The binder covers a largely helical surface of inosine-5'-monophosphate dehydrogenase from Clostridia, where nonpolar side chains lie among loops and scattered charges. It is a minibinder of 87 residues and meets this surface mainly through its fourth helix.

Target sequence: MILARDIMTTDVVVVHPEDPVGDVVKLFLEKGITCAVVVDQKGKLQGIVTDGDIMAAIRQRRPVYVDLFNSVFVLEDTSDLNAKIKTLTSRPVKEIMTRKVITANEEATIAEVAGLMTDHRIKQVPITSQDRLVGLVRRHDIVQAVARNTP

Starting binder sequence: SPNALSPKVQRAVDFFNEVAKYIKDNPDKPLKEILEKFLEKYKDDPDLKDILEKTRRLYENNGGDDDDAIKMLLLLVLQVMIEEMKQ

A model of the two together, with the target as the first chain:
Amino acid sequence: MILARDIMTTDVVVVHPEDPVGDVVKLFLEKGITCAVVVDQKGKLQGIVTDGDIMAAIRQRRPVYVDLFNSVFVLEDTSDLNAKIKTLTSRPVKEIMTRKVITANEEATIAEVAGLMTDHRIKQVPITSQDRLVGLVRRHDIVQAVARNTP
Amino acid sequence: SPNALSPKVQRAVDFFNEVAKYIKDNPDKPLKEILEKFLEKYKDDPDLKDILEKTRRLYENNGGDDDDAIKMLLLLVLQVMIEEMKQ
């Protein structure tokens, strides 16, 4: 039985609620990552911010109907793009982050973590112990763990 | 003018929209083939080639998920815009 704590990365990339979104963009590109966990000064989980959250914030300030493909966005109206980008990059990450984060306990099995990913259509699951962030499991981590334990 | 896009930013936006539209219009094509097409198309444009090569690396680093590649392309375009605002 393989547990989340057995495969999780413990060197989790984190950001803080007041960090500007522009710093998050730079961090994602420097680290080659698509998400970061948002924590307070004591390390308590506050949210998760993803490249998808950044993309949604650029498209508009109001909800829009999502294209049937959900995977493609186009920058169609560029008339105020400089102002939109300046506003976006100065906003604190807490304004665009996902607050209700799907997490798993460090003692969850990798089958349970995989189930969360499938049920919620997510690719990363923060791992907690007593409401504290202790790790992160990516879909790729589960795939590799399964491959290594298959005869 | 402070409201006008620099030529570099405008080119990056036009490029993003071209790639995004092609992906939408060609849902059966693997993203790896699409990235190769645009790498060849823009082989003589070092800025766009660099964006495409970084997108490919991030795509591979994140398990080859097509949705992630588009979001990475957008982030790279945003970084061009951010860097132009500093100047």

All structures and effects on binding described here are computed, and none has been tested by experiment. Each step mutates the parent, meaning the best design so far, and only a variant that ranks above the parent replaces it.

## Step 1: V13E+Q79A

Binder V13, in helix 1, rests against target L75, while binder Q79, in helix 4, touches target L29. The V13E+Q79A variant is predicted to bind much worse and is dropped. It has no reliable placement on the target. Putting a charge against leucine and shortening a contacting side chain could both be costly, but their effects cannot be separated here.

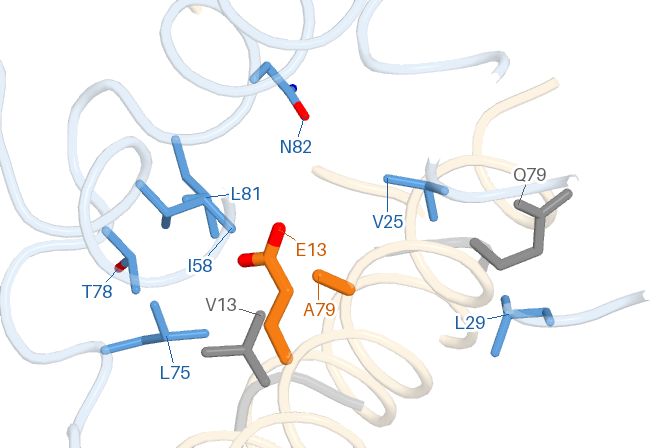
V13E+Q79A overlaid on the parent's pose near target L29 and L75, with old side chains gray, new ones orange and target residues blue. Dashes in these pictures mark polar contacts in a single prediction; the text goes by what most predictions agree on, which may be fewer bonds.

## Step 2: M72Q

Binder M72, in helix 4, lies against target T34. The predicted binding outlook for M72Q is strongly negative, so the parent stays. No dependable complex emerges. Glutamine is close to methionine in length but ends in a polar amide, which suggests that this position needs nonpolar character.

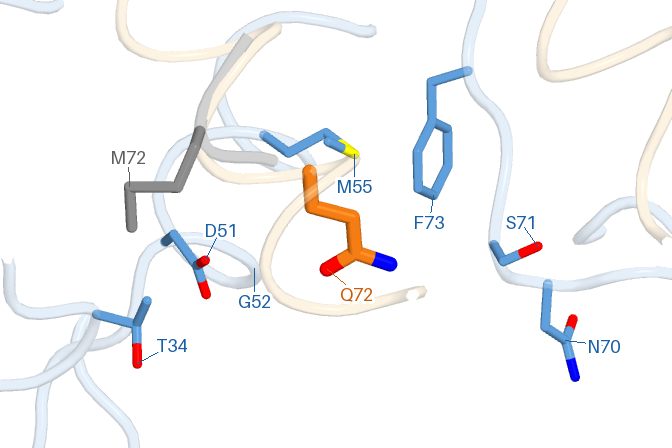
M72Q overlaid on the parent's pose, with target T34, D51 and M55.

## Step 3: L5F+L75F

Binder L5, in a loop, touches target T78, and binder L75, in helix 4, nestles among target V25, F28, L29, D51 and I54. Our model suggests that L5F+L75F severely hinders recognition of the target, and the pair is discarded. The variant's pose is uncertain. A rigid ring may crowd the site that binder L75 fills, although L5F could share the blame.

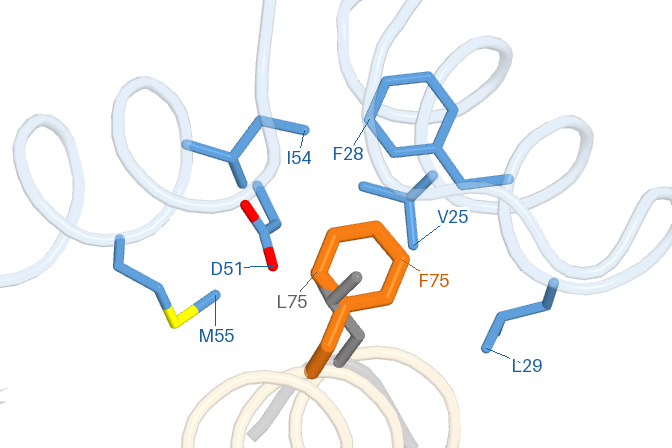
Binder L75F among target V25, F28, L29, D51, I54 and M55.

## Step 4: N17D

Binder N17, in helix 1, contacts target V74 and L75 and hydrogen-bonds to the backbone of the latter. For the N17D variant, the interface is predicted to be much weaker, and asparagine stays. The model cannot place this variant with confidence. Aspartate keeps the shape but exchanges a hydrogen-bond donor for a negative charge, which may be unwelcome beside the loop carrying target E76.

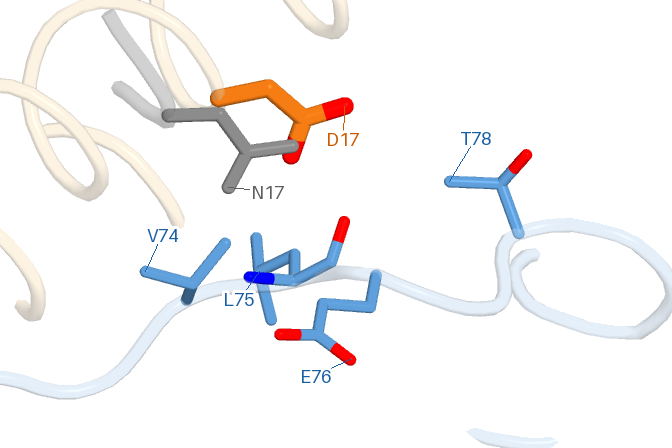
N17D overlaid on the parent's pose, beside target V74, L75, E76 and T78.

## Step 5: Q79Y

Binder Q79 leans on target L29 from helix 4. The binding outlook for Q79Y is likely negative, and the parent is unchanged. There is no trustworthy pose from which to read new contacts. The bulky ring may fit less easily than a flexible glutamine.

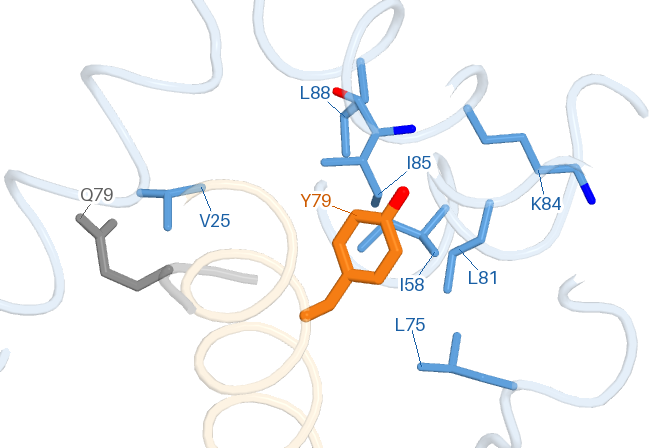
Q79Y overlaid on the parent's pose, with target V25, I58, I85 and L88.

## Step 6: L75E

Binder L75 sits in the mostly nonpolar cluster of target V25, F28, L29 and I54, next to target D51. Our model suggests that L75E greatly hinders recognition, so leucine is retained. No well-defined binding mode remains. Glutamate would probably have to shed water to enter this site and would then face the like charge of target D51.

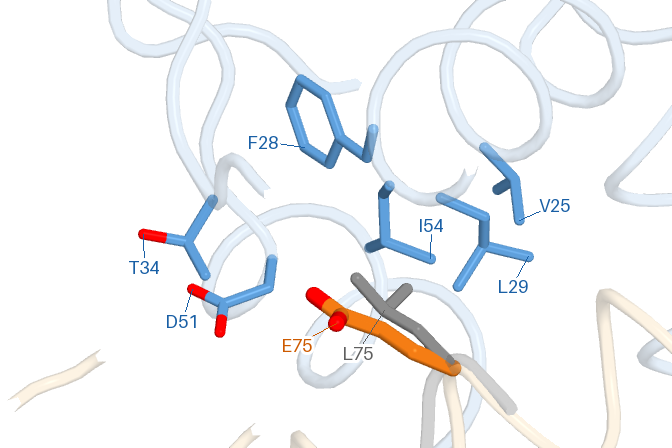
Binder L75E among target V25, F28, L29, D51 and I54.

## Step 7: L58I

Binder L58, in helix 3, rests on G32 in a target loop. The L58I variant is predicted to bind better and becomes the parent. Isoleucine still touches target G32. Elsewhere, binder D68 gains target T34 and binder M72 gains target F28, while binder L74 loses target I58 and binder L75 loses target D51. Branching nearer the backbone may adjust how helix 4 sits, but these mixed changes do not clearly explain the gain.

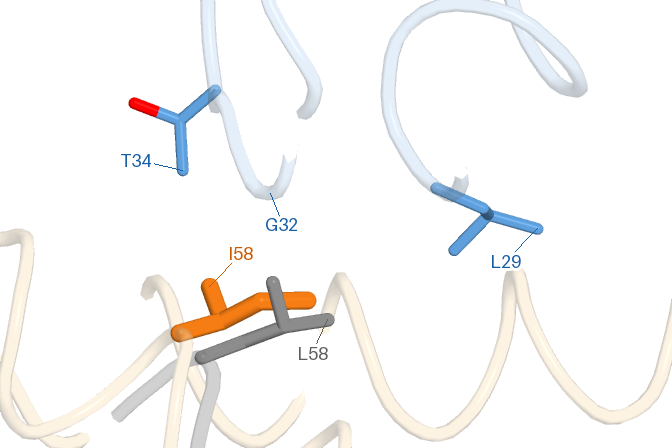
Binder L58I beside target L29, G32 and T34.

## Step 8: I58L+L74F

In the parent, binder I58 touches target G32, and binder L74, in helix 4, touches target M55. The predicted binding outlook for I58L+L74F is positive, and this variant is the new parent. The restored leucine keeps its contact, and F74 spans target I54, M55 and I58. The contacts gained in step 7 disappear, as does the close approach of binder D68 to the like-charged target D51.

Because I58L undoes the previous mutation, L74F alone separates this design from the start and accounts for its advantage over that design. The broad ring probably covers the nonpolar face of the target helix more fully.

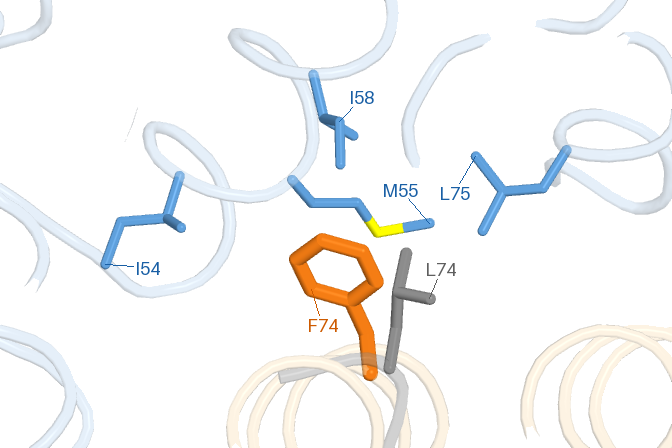
Binder L74F against target I54, M55, I58 and L75.

## Step 9: A20I

Binder A20, in helix 1, only grazes target V72. Our model suggests that A20I strongly hinders recognition, and it is not kept. Isoleucine finds no consistent partner, and the binder shifts. Binder L5 leaves target L81, binder K24 leaves target V72, and the salt bridge from binder D68 to target K123 breaks. The parent's arrangement seems to leave room only for a small side chain here.

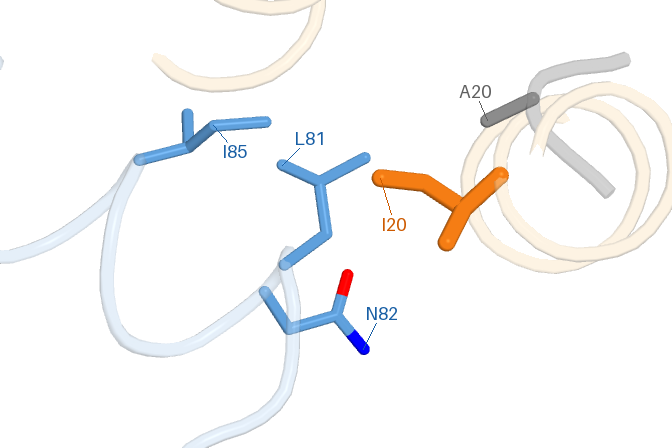
A20I with the parent overlaid on the new pose, showing target L81, N82 and I85.

## Step 10: F74H

Binder F74 covers target I54, M55 and I58. For the F74H variant, computed binding is much worse, so phenylalanine stays. Histidine keeps target M55 but trades the isoleucines for target V72 and F73. Binder L78 picks up target I58, and binder K71 loses target G52. A ring alone is apparently insufficient, since this patch seems to prefer a hydrophobic one.

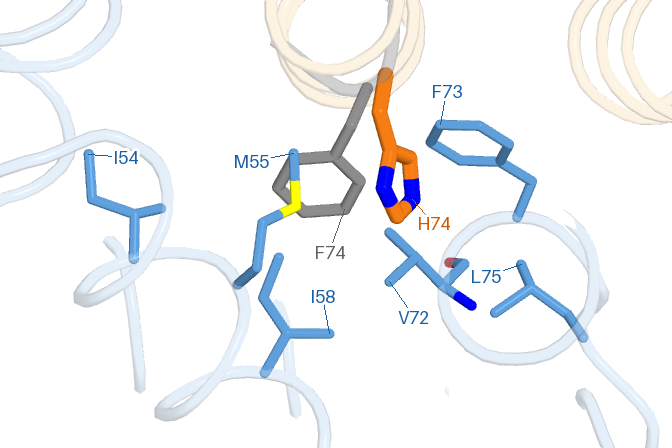
F74H with target I54, M55, I58, V72 and F73.

## Step 11: S6T+Q79L

Binder S6, in a loop, has no lasting contact with the target, whereas binder Q79 meets target L29. The modelled binding outlook for S6T+Q79L is strongly negative, and both mutations are dropped. T6 remains unengaged, and binder L79 reaches target K26 as well as L29. Binder N3 gains target S79, but binder K24 loses target V72. Like charges also draw together: binder D68 with target D51, and binder K86 with target K26. Repulsion may outweigh the added packing, though neither mutation can be singled out.

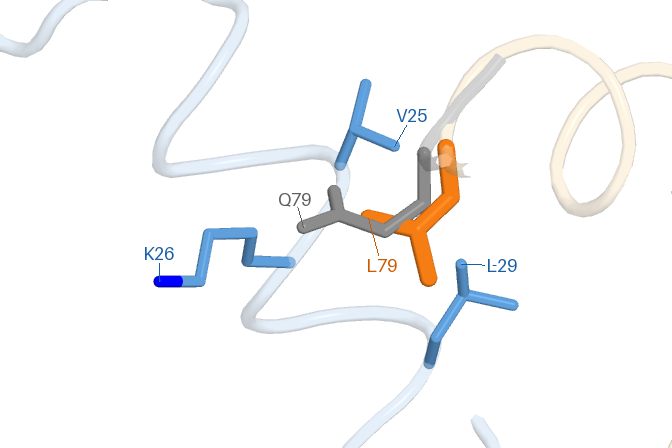
Q79L beside target V25, K26 and L29.

## Step 12: K71A

Binder K71, in helix 4, lies along target D51 and G52, near the like charge of target K123. Our model suggests that K71A has little effect on recognition, and the parent stands. Alanine touches target T34 and D51. Binder M72 gains target I33, binder K24 loses target V72, and binder K86 nears target K26. Relief of one repulsion may be offset by the arrival of another.

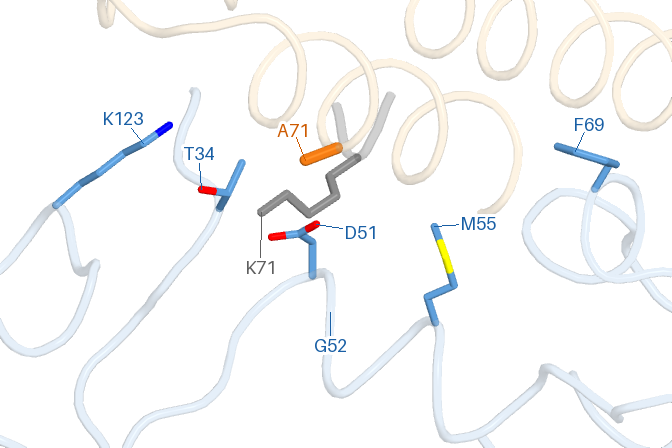
K71A with target T34, D51, G52 and K123.

## Step 13: V9M

Binder V9, in helix 1, makes no persistent contact with the target. The V9M variant is predicted to bind much better and becomes the parent. Methionine brushes target N82 and I85, and binder N62 gains contact with target T34. The longer, flexible side chain may fill a gap at the interface, although such light contacts do not fully explain so large a gain.

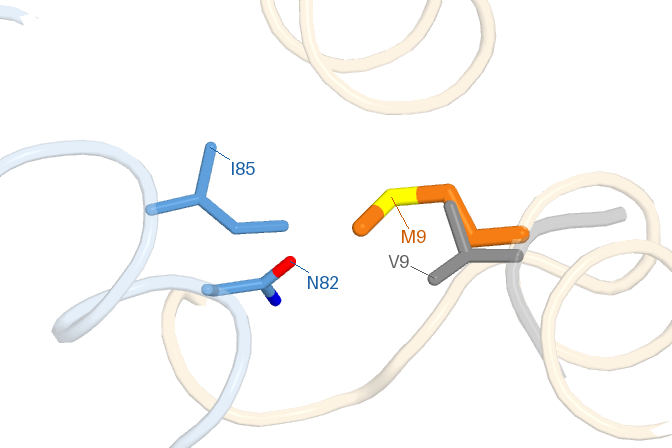
V9M near target N82 and I85.

## Step 14: N17Y

In this parent, binder N17 only skims target L75 and E76. The binding outlook for N17Y is likely neutral, and it is not carried forward. Tyrosine forms no stable contact. The amide thus looks dispensable, hinting that charge is the difficulty with N17D, although the two mutations are made in different parents.

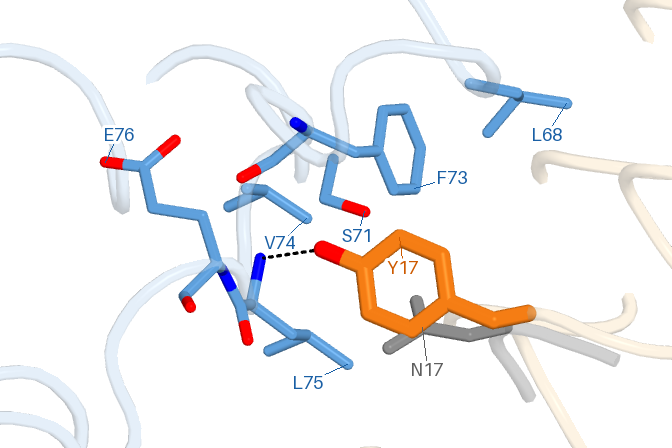
N17Y near target F73, V74, L75 and E76.

## Step 15: F16M+D65Y

Binder F16, in helix 1, presses on target L75, and binder D65, in a loop, forms a salt bridge with target K123. Our model suggests that F16M+D65Y sharply hinders recognition, so the parent remains. No convincing pose is found. Tyrosine cannot supply the negative charge, and methionine lacks the flat aromatic face. Either loss, or both, could be responsible.

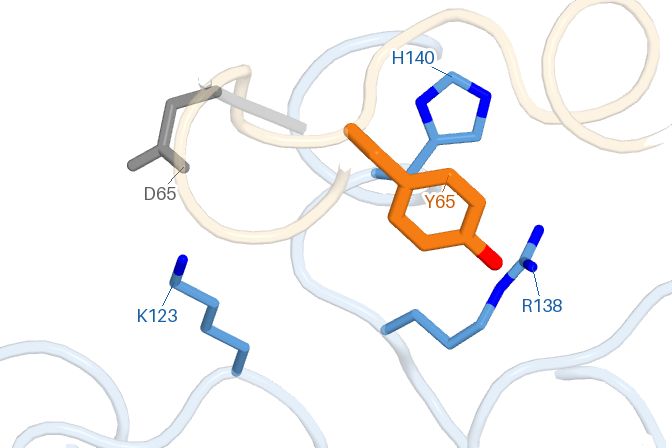
D65Y overlaid on the parent's pose, with target K123, R138 and H140.

## Step 16: S1L

Binder S1, at the amino terminus, has no regular partner on the target. For the S1L variant, predicted binding is about the same, and serine stays. Leucine is equally unengaged, presumably because the chain end lies too far from the target for added hydrophobic surface to matter.

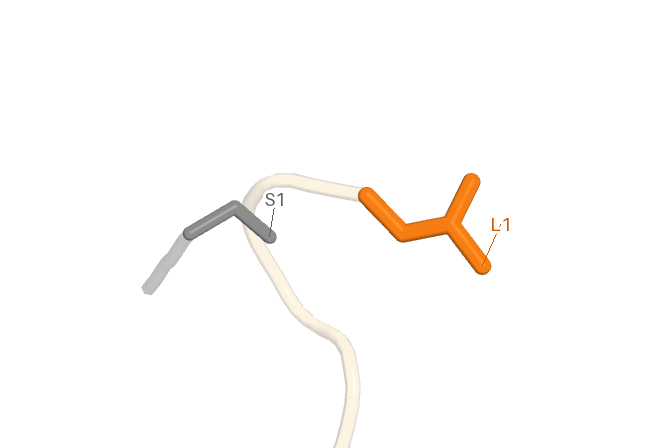
S1L with the parent overlaid on the new pose and no target residue near enough to draw.

## Step 17: N62Q

Binder N62, in helix 3, hydrogen-bonds to target R138 and the backbone of target G32, and it rests against target T34. The predicted binding outlook for N62Q is negative, and asparagine is retained. Glutamine keeps the backbone bond but loses target T34 and R138. Its extra methylene probably carries the amide beyond the spot from which it can serve all these partners.

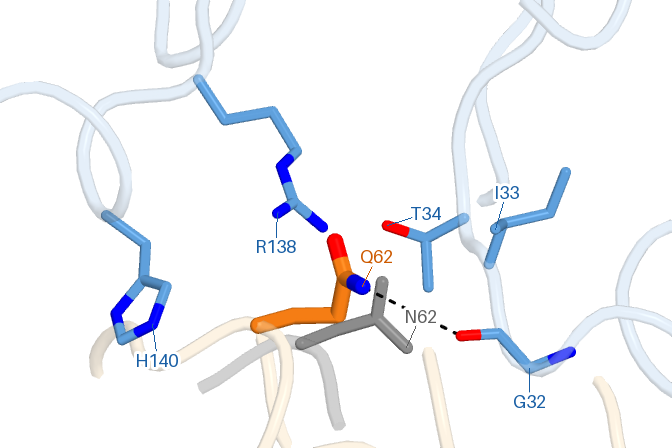
N62Q with target G32, T34 and R138.

## Step 18: I70V

Binder I70, in helix 4, touches target V72. Our model suggests that I70V leaves recognition essentially unchanged, and the parent is kept. The shorter valine no longer holds that contact, which therefore seems to contribute little.

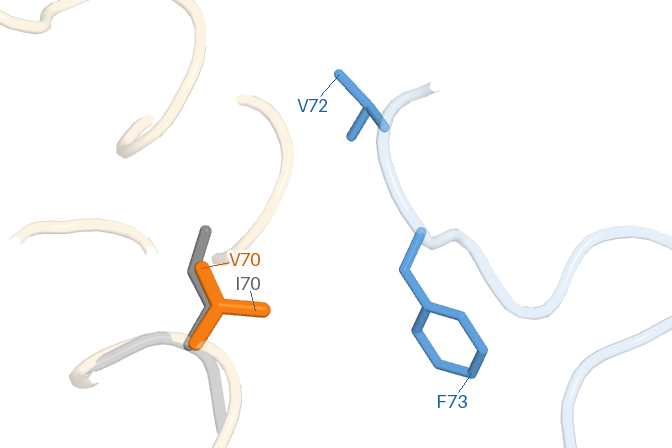
I70V beside target V72 and F73.

## What the target favors

The best design is V9M+L74F, which is predicted to bind much better than the starting binder.

Final binder sequence: SPNALSPKMQRAVDFFNEVAKYIKDNPDKPLKEILEKFLEKYKDDPDLKDILEKTRRLYENNGGDDDDAIKMLFLLVLQVMIEEMKQ

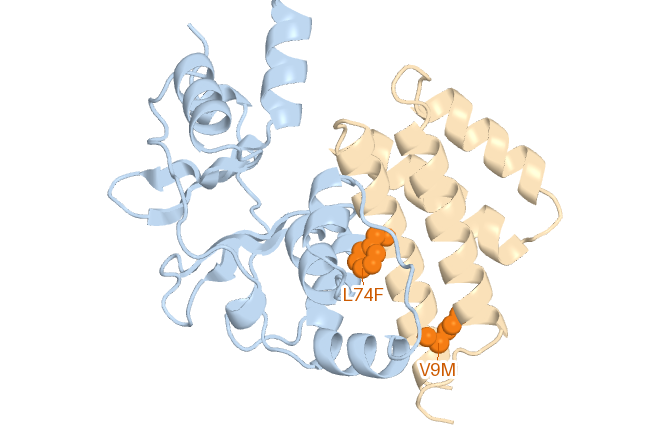
The final complex, with the target pale blue, the binder pale orange and the side chains changed by V9M+L74F as orange spheres.

The predictions favor a nonpolar face on binder helix 4: phenylalanine at 74 over target I54, M55 and I58, leucine at 75 against target F28, L29 and I54, and methionine at 72 on target T34. In binder helix 1, they favor methionine at 9 and a small residue at 20. Binder V13 and F16 cover target L75, though neither is tested alone.

Around this core, the models prefer the short amide of binder N62 for target G32 and R138, and no tested variant improves on glutamine at binder 79. Binder D65 and D68 pair with target K123, but their separate worth is not established. Binder positions 1, 70 and 71 tolerate the mutations tried, and 17 accepts tyrosine.

The predictions argue against polar or charged side chains at binder 72, 74 and 75, a negative charge at 17, added bulk at 20 and added length at 62.